# Side-chain requirements of a minibinder for a Bacteroidales ACT domain-containing protein

The surface that the binder covers is a largely helical face of an ACT domain-containing protein from Bacteroidales, where leucines and isoleucines lie among polar and charged side chains. The binder, a 67-residue miniprotein, meets it with its first two helices and neighbouring loops.

Target sequence: MRLEVAGAQITDAIVDVLDTLQNQPDIAKTYTRTIDEVTRLVILDLSTVDEQADAEVINRLRALQMIRRDIVTLSSPPDVDLPANDVPAASL

Starting binder sequence: SRSYPAEVILDVIENLLEQAESGQMSREELEEYLDAFEKALEARGDKYLTEEEKEEIREKIEEVRRR

A model of the two together, with the target as the first chain:
Amino acid sequence: MRLEVAGAQITDAIVDVLDTLQNQPDIAKTYTRTIDEVTRLVILDLSTVDEQADAEVINRLRALQMIRRDIVTLSSPPDVDLPANDVPAASL
Amino acid sequence: SRSYPAEVILDVIENLLEQAESGQMSREELEEYLDAFEKALEARGDKYLTEEEKEEIREKIEEVRRR
Repeated sequence: MRLEVAGAQITDAIVDVLDTLQNQPDIAKTYTRTIDEVTRLVILDLSTVDEQADAEVINRLRALQMIRRDIVTLSSPPDVDLPANDVPAASL
Repeated sequence: SRSYPAEVILDVIENLLEQAESGQMSREELEEYLDAFEKALEARGDKYLTEEEKEEIREKIEEVRRR
């Protein structure tokens, strides 16, 4: 079955990743812990790198934090109490 | 107007605060990040930040520590 949302194809591989992140919290936690360990080393690189490398270090910091946020978001599905007053599920 | 390094550092600190307030990061993990930023700022902040930008980041860190 093909499923598409906002022009992105929802593949079986994507579903497997979501299943892992949402249903295996130890793995999701390991991912964020690993990202945090690397991110702290990148922050400390701001203490020692030369001026030419500063932009690269800053870009890595931003990318790591974006990845961390994405993992957390994908691991924590929205509250089922979100307003769904658009269309009641029973009428579909 | 902020330089790119200052903008990224402030954005990262704000994102970390949001994650801690939502329970997605422990307070201890947040404090470790803030300690790392303070160390980096004290060591080489002069090379890529103005004094005004450094003070702004310090004020943000202190605000986050109090919350």

All structures and binding effects described here are computational predictions, not experimental observations. Each step mutates the best binder so far, called the reference, and is compared with it.

## 1. Positions 9 and 44

The pair p.Ile9Met and p.Arg44Lys can be regarded as neutral for predicted binding. In helix 1, Ile9 rests against target Ile58, which Met9 only grazes. Loop residue Lys44 keeps the arginine's salt bridge to target Asp54 and trades contacts with target Ser47 and Thr48 for backbone hydrogen bonds to target Leu46 and Val49. The pose shifts, with gains and losses apparently balancing, and the reference stands.

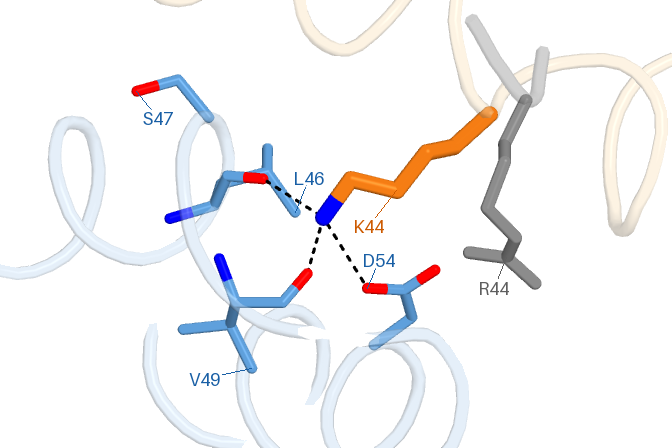
The p.Arg44Lys site near target Leu46, Val49 and Asp54, with the old binder laid onto the new pose (old side chain gray, new orange, target residues blue). Here and below, any dashes link polar atoms that lie close in one sampled model; the text follows the consensus of the predictions, so the two can differ.

## 2. Positions 11 and 16

Together, p.Asp11Glu and p.Leu16Asp are predicted to destabilize the complex severely. In helix 1 of the reference, Asp11 has no persistent target contact and Leu16 just brushes target Gln65. The variant cannot be placed reliably and is discarded. Replacing leucine with a charge might disturb the binder's own packing, but the contacts do not establish a cause.

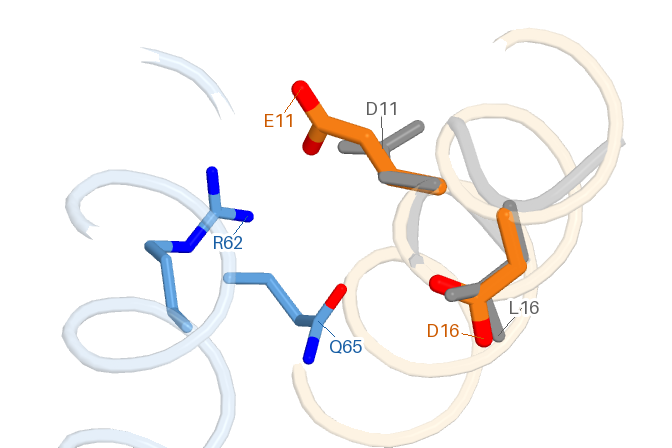
Mutations p.Asp11Glu and p.Leu16Asp laid onto the earlier pose, beside target Arg62 and Gln65.

## 3. Position 12

With p.Val12Phe, the binder performs like the reference in the prediction. Val12, in helix 1, contacts target Leu61 and Gln65. The larger ring also reaches target Thr39, and the residue's backbone hydrogen-bonds to Gln65, while binder Tyr4 loses its hydrogen bond to target Asn59. The site seems to accommodate an aromatic group without net benefit, so the reference is unchanged.

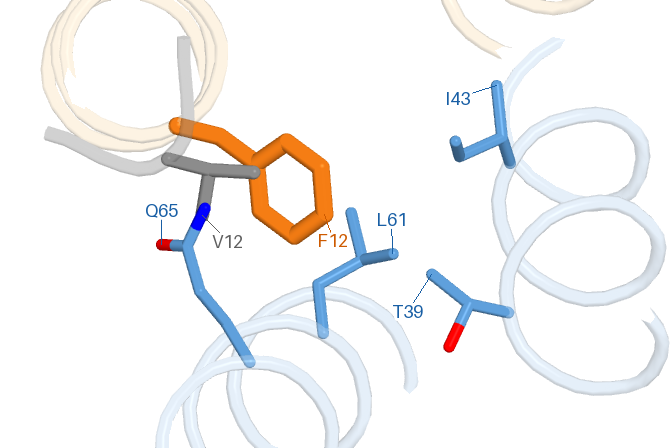
Mutation p.Val12Phe among target Thr39, Ile43, Leu61 and Gln65.

## 4. Positions 11 and 29

Carrying p.Asp11Lys and p.Glu29Tyr, the binder is expected to grip the target about equally well. Position 11 still makes no lasting contact. In helix 2, Tyr29 lies against target Arg33 and Asp36, removing the like-charge pairing of Glu29 with Asp36. That apparent relief brings no overall gain, and neither mutation is kept.

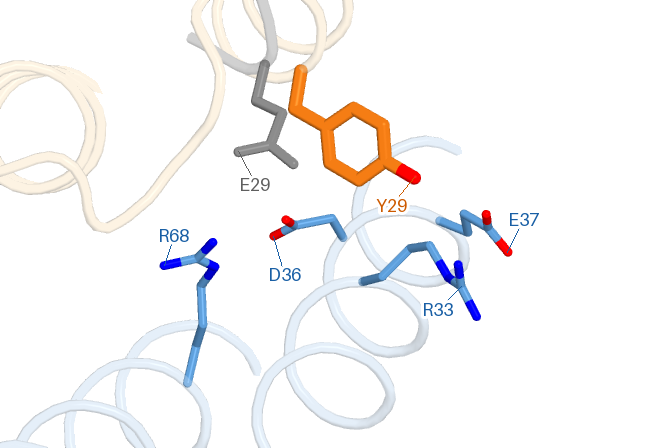
Mutation p.Glu29Tyr beside target Arg33 and Asp36.

## 5. Positions 37 and 44

The combination of p.Phe37Tyr and p.Arg44Leu is a downgrade to predicted binding. In the reference, Phe37 of helix 2 meets target Ile43 and Leu61, and Arg44 pairs with target Asp54. The variant has no dependable pose and is dropped. A hydroxyl in nonpolar surroundings or the removal of the positive charge could be responsible.

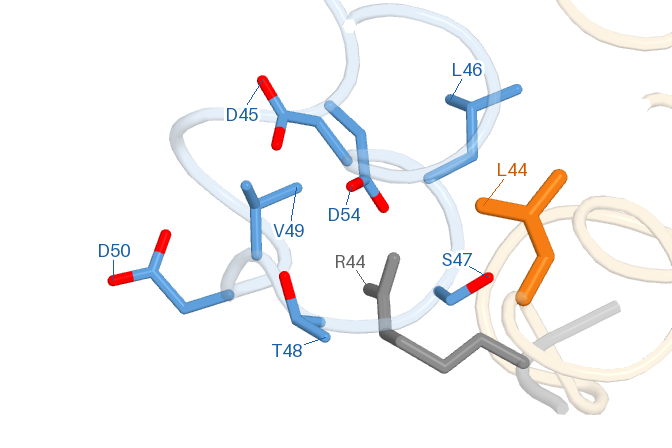
Mutation p.Arg44Leu laid onto the earlier pose, near target Ser47, Thr48 and Asp54.

## 6. Positions 12 and 19

Introducing p.Val12Phe with p.Gln19Trp greatly stabilizes the modelled complex. Phe12 repeats its contacts from step 3. Further along helix 1, Gln19's hydrogen bond to target Arg68 gives way to a tryptophan lying against target Arg68 and Arg69, whose long, cationic side chains suit a broad aromatic ring. Since Phe12 alone is neutral, the gain probably comes from Trp19, by itself or in cooperation with Phe12. Both enter the reference.

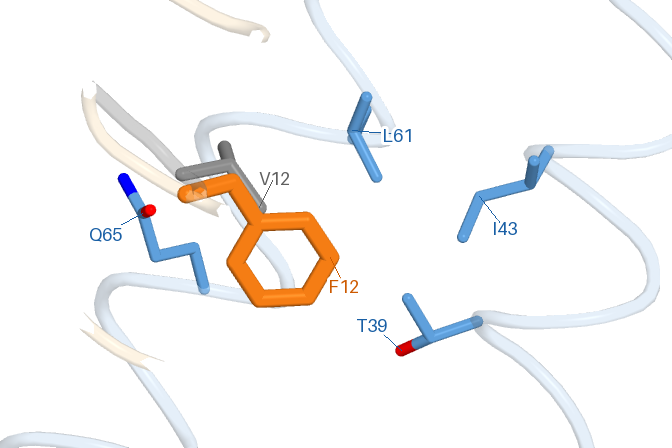
Mutation p.Val12Phe with target Thr39, Ile43, Leu61 and Gln65.

## 7. Positions 47 and 48

The variant bearing p.Lys47His and p.Tyr48Phe is predicted to outperform the reference. In this loop, Lys47 only skims target Asp50 and Glu51, whereas His47 hydrogen-bonds to the backbone of target Leu46. Phe48 retains the tyrosine's contact with target Asp54 and adds Leu46, a fitting partner for a nonpolar ring. Either mutation may supply the benefit, and both are carried forward.

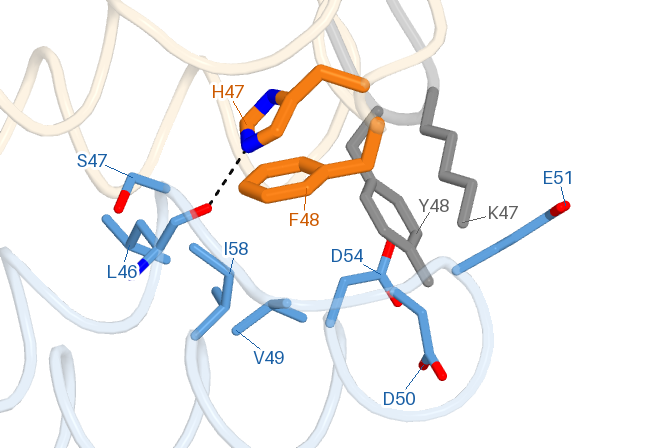
Mutations p.Lys47His and p.Tyr48Phe near target Leu46, Glu51 and Asp54.

## 8. Positions 12 and 37

With p.Phe12Asp and p.Phe37Trp, the computed grip on the target weakens. Asp12 hydrogen-bonds to target Gln65 but gives up the ring's contacts with target Thr39 and Leu61. Trp37 keeps target Ile43 and Leu61 and adds Leu46. A charge at a site that accepts valine and phenylalanine is a plausible cause, although the tryptophan's bulk may contribute. Neither is retained.

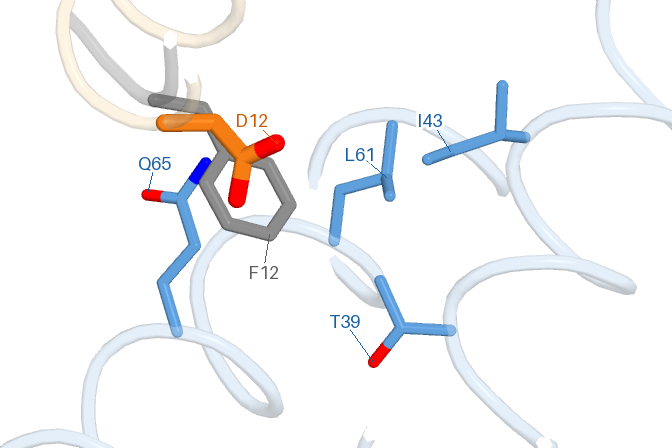
Mutation p.Phe12Asp facing target Thr39, Leu61 and Gln65.

## 9. Position 15

Mutation p.Asn15Asp amounts to an upgrade in predicted binding. This helix 1 residue keeps its hydrogen bond to target Gln65 and, now charged, forms a salt bridge with target Arg69. Binder Asp11, one turn away, also engages, pairing with target Arg62 and Arg69 and hydrogen-bonding to Gln65. This network of complementary charges probably explains the gain, and Asp15 joins the reference.

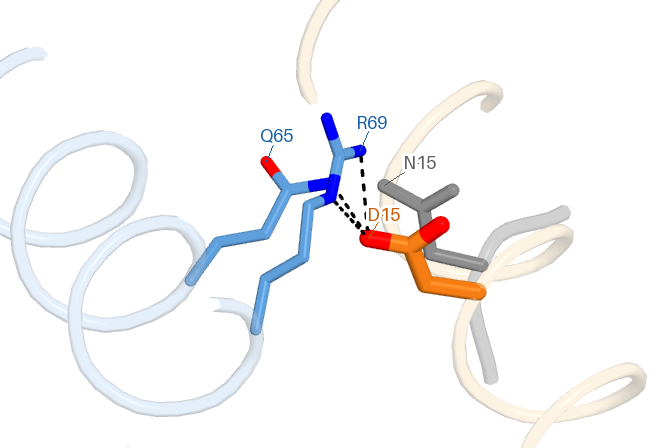
Mutation p.Asn15Asp with target Gln65 and Arg69.

## 10. Position 8

The predicted effect of p.Val8Glu is a less stable complex. Val8, in helix 1, sits against target Ile58 and Arg62. Glu8 keeps the former contact and makes a salt bridge with the latter, but binder Asp11 loses its bonds to target Arg62, Gln65 and Arg69. The new acid appears to compete with the existing network, and valine stays.

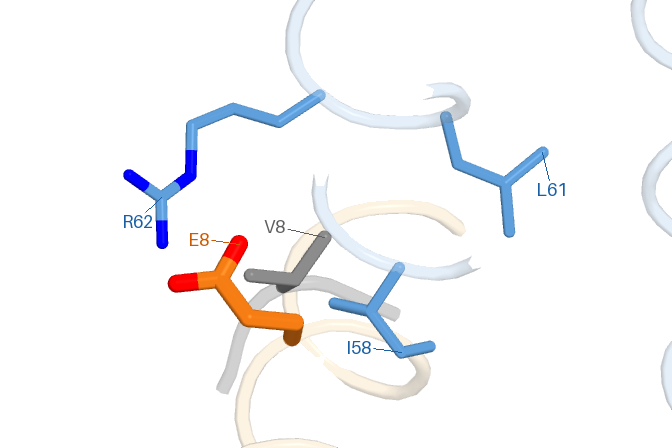
Mutation p.Val8Glu beside target Ile58 and Arg62.

## 11. Position 59

On assessment, the p.Glu59Arg variant matches the reference in predicted binding. Neither side chain at this helix 3 position makes sustained contact with the target, which presumably explains why the charge reversal matters little. It is not adopted.

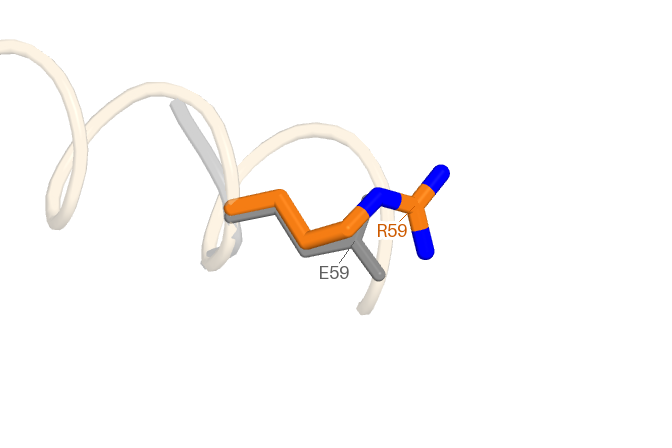
Mutation p.Glu59Arg, with no target residue close enough to draw.

## 12. Positions 15 and 19

With p.Asp15Ser and p.Trp19Asn, the binder is expected to hold the target far less well. Ser15 preserves the hydrogen bond to target Gln65 but not the salt bridge to target Arg69, and binder Asp11 loses both of those partners. Trp19 covers target Arg68, Arg69 and Val72, whereas Asn19 scarcely reaches Arg68. Charge pairing and aromatic coverage disappear together, so their shares cannot be separated. The reference is retained.

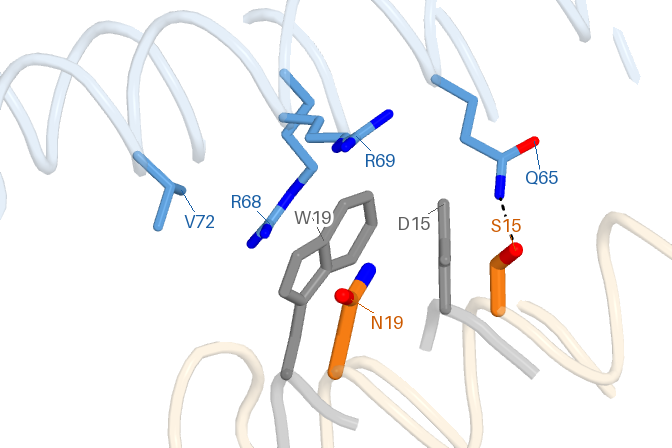
Mutations p.Asp15Ser and p.Trp19Asn opposite target Gln65, Arg68, Arg69 and Val72.

## 13. Position 5

Mutation p.Pro5Asn is best viewed as neutral for computed binding. Both residues, near the start of helix 1, touch target Ile58, which binder Phe48 also reaches in the variant. The contact apparently does not require proline, but the reference remains as it is.

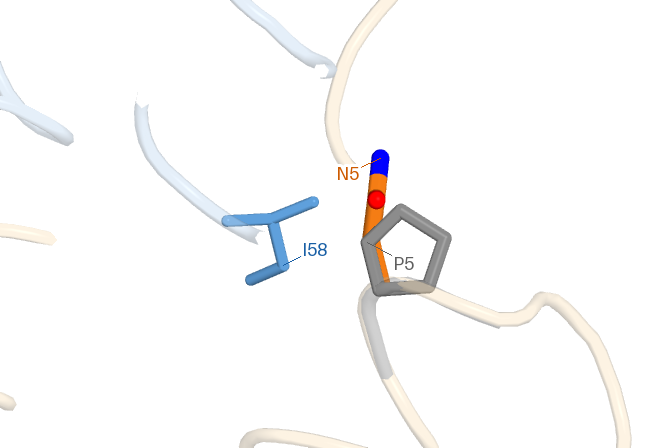
Mutation p.Pro5Asn against target Ile58.

## 14. Positions 15 and 33

Combining p.Asp15Asn with p.Tyr33His strongly destabilizes the predicted complex. Asn15 loses the salt bridge to target Arg69, and binder Asp11 lets go of target Gln65 and Arg69. In helix 2, Tyr33 hydrogen-bonds to target Asp36 and also contacts target Thr39, Arg40 and Ile43; the smaller histidine merely rests against Asp36 and Arg40. Reversing step 9 should carry a cost, and the reduced reach of His33 probably adds to it. The variant is set aside.

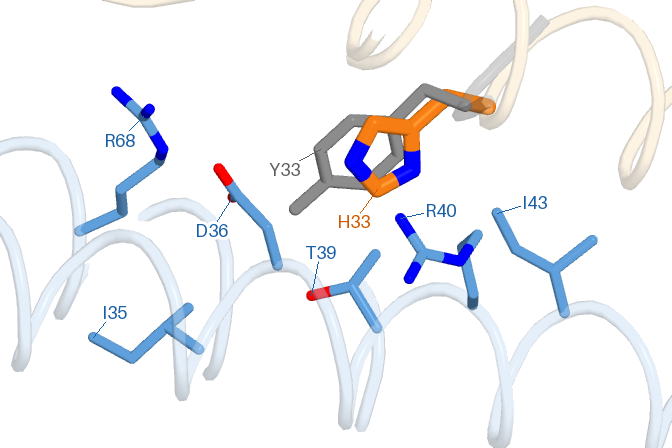
Mutation p.Tyr33His near target Asp36, Thr39, Arg40 and Ile43.

## 15. Position 60

The p.Lys60Leu variant performs on a par with the reference in the model. This helix 3 position has no stable target contact before or after, so the added hydrophobicity seems to find no partner. Lysine is kept.

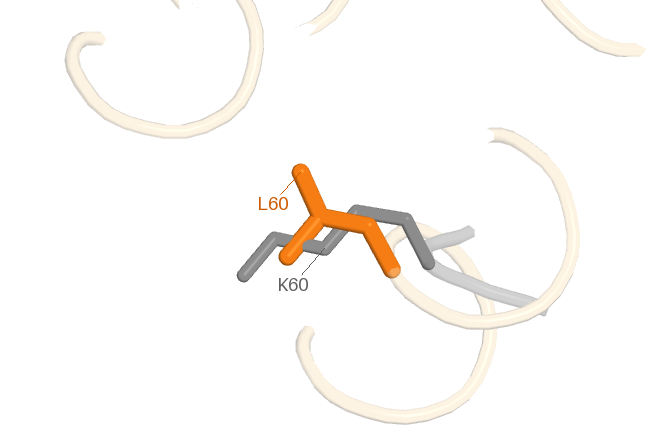
Mutation p.Lys60Leu, with no target residue within drawing range.

## 16. Positions 24 and 33

With p.Gln24His and p.Tyr33Asp, the predicted grip is much weaker. Loop residue His24 keeps the glutamine's contact with target Val72 and hydrogen bond to target Ser76, but loses a backbone hydrogen bond to target Arg68. Asp33 gains a salt bridge with target Arg40, yet abandons the tyrosine's packing and places a negative charge beside target Asp36. Position 33 is the likelier source of the loss, though it is never mutated alone. Neither mutation is carried forward.

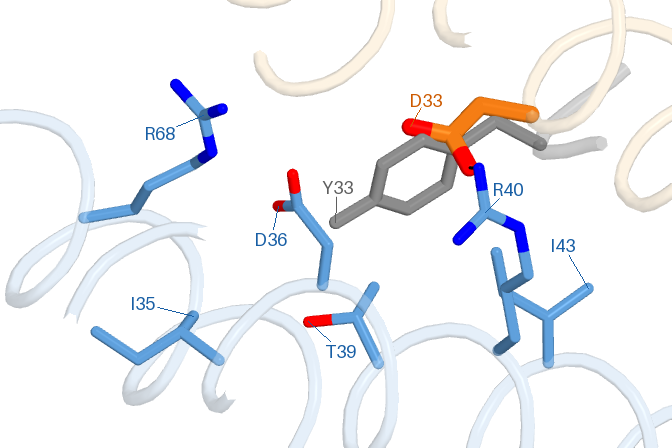
Mutation p.Tyr33Asp near target Asp36, Thr39, Arg40 and Ile43.

## 17. Positions 36 and 59

Mutations p.Ala36Leu and p.Glu59Arg together leave predicted binding essentially unchanged. In helix 2, Ala36 contacts target Ile43 and Leu44; leucine keeps Ile43 and exchanges Leu44 for target Arg40, while binder Ala40 loses Ile43. Arg59 again stays clear of the target. The extra bulk seems only to redistribute contacts, and the reference stands.

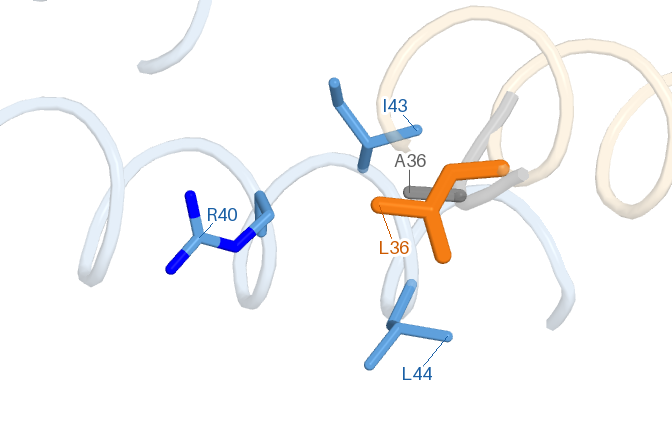
Mutation p.Ala36Leu with target Arg40, Ile43 and Leu44.

## The resulting binder and the preferences of the target

The best design is the reference established in step 9, carrying p.Val12Phe, p.Asn15Asp, p.Gln19Trp, p.Lys47His and p.Tyr48Phe. Its interface is modelled with confidence, and its predicted binding far exceeds that of the starting binder.

Final binder sequence: SRSYPAEVILDFIEDLLEWAESGQMSREELEEYLDAFEKALEARGDHFLTEEEKEEIREKIEEVRRR

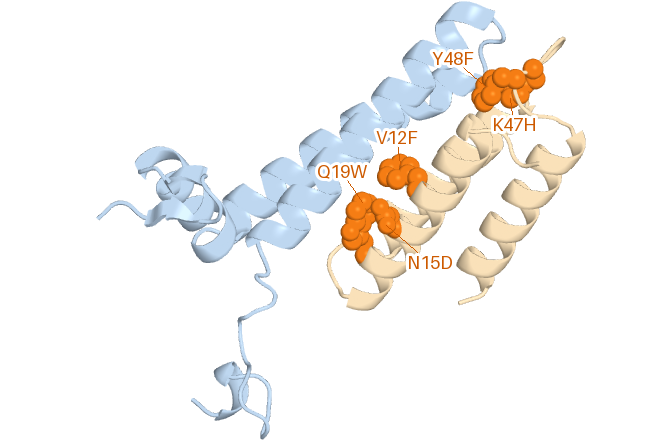
The final complex, with the target pale blue, the binder pale orange and side chains that differ from the start as orange spheres.

The predictions favor a nonpolar centre bordered by matched polar groups. Binder Val8, Phe12 and Phe37 cover target Ile43, Ile58 and Leu61 between them. Aspartates at binder positions 11 and 15 complement target Arg62, Gln65 and Arg69, while a large aromatic at 19 spans target Arg68, Arg69 and Val72. Tyrosine at 33 combines packing with a hydrogen bond to target Asp36, and the pairing of His47 with Phe48 suits the region around target Leu46.

The same predictions argue against an acid at binder position 8 and, less directly because the mutations are paired, against acids at 12, 16 or 33, smaller residues at 19 or 33, and tyrosine at 37 combined with leucine at 44. Removing the charge at 15 is also disfavored, while the changes tested at 5, 59 and 60 offer little. A new salt bridge appears useful only when it spares the packing and polar network already in place.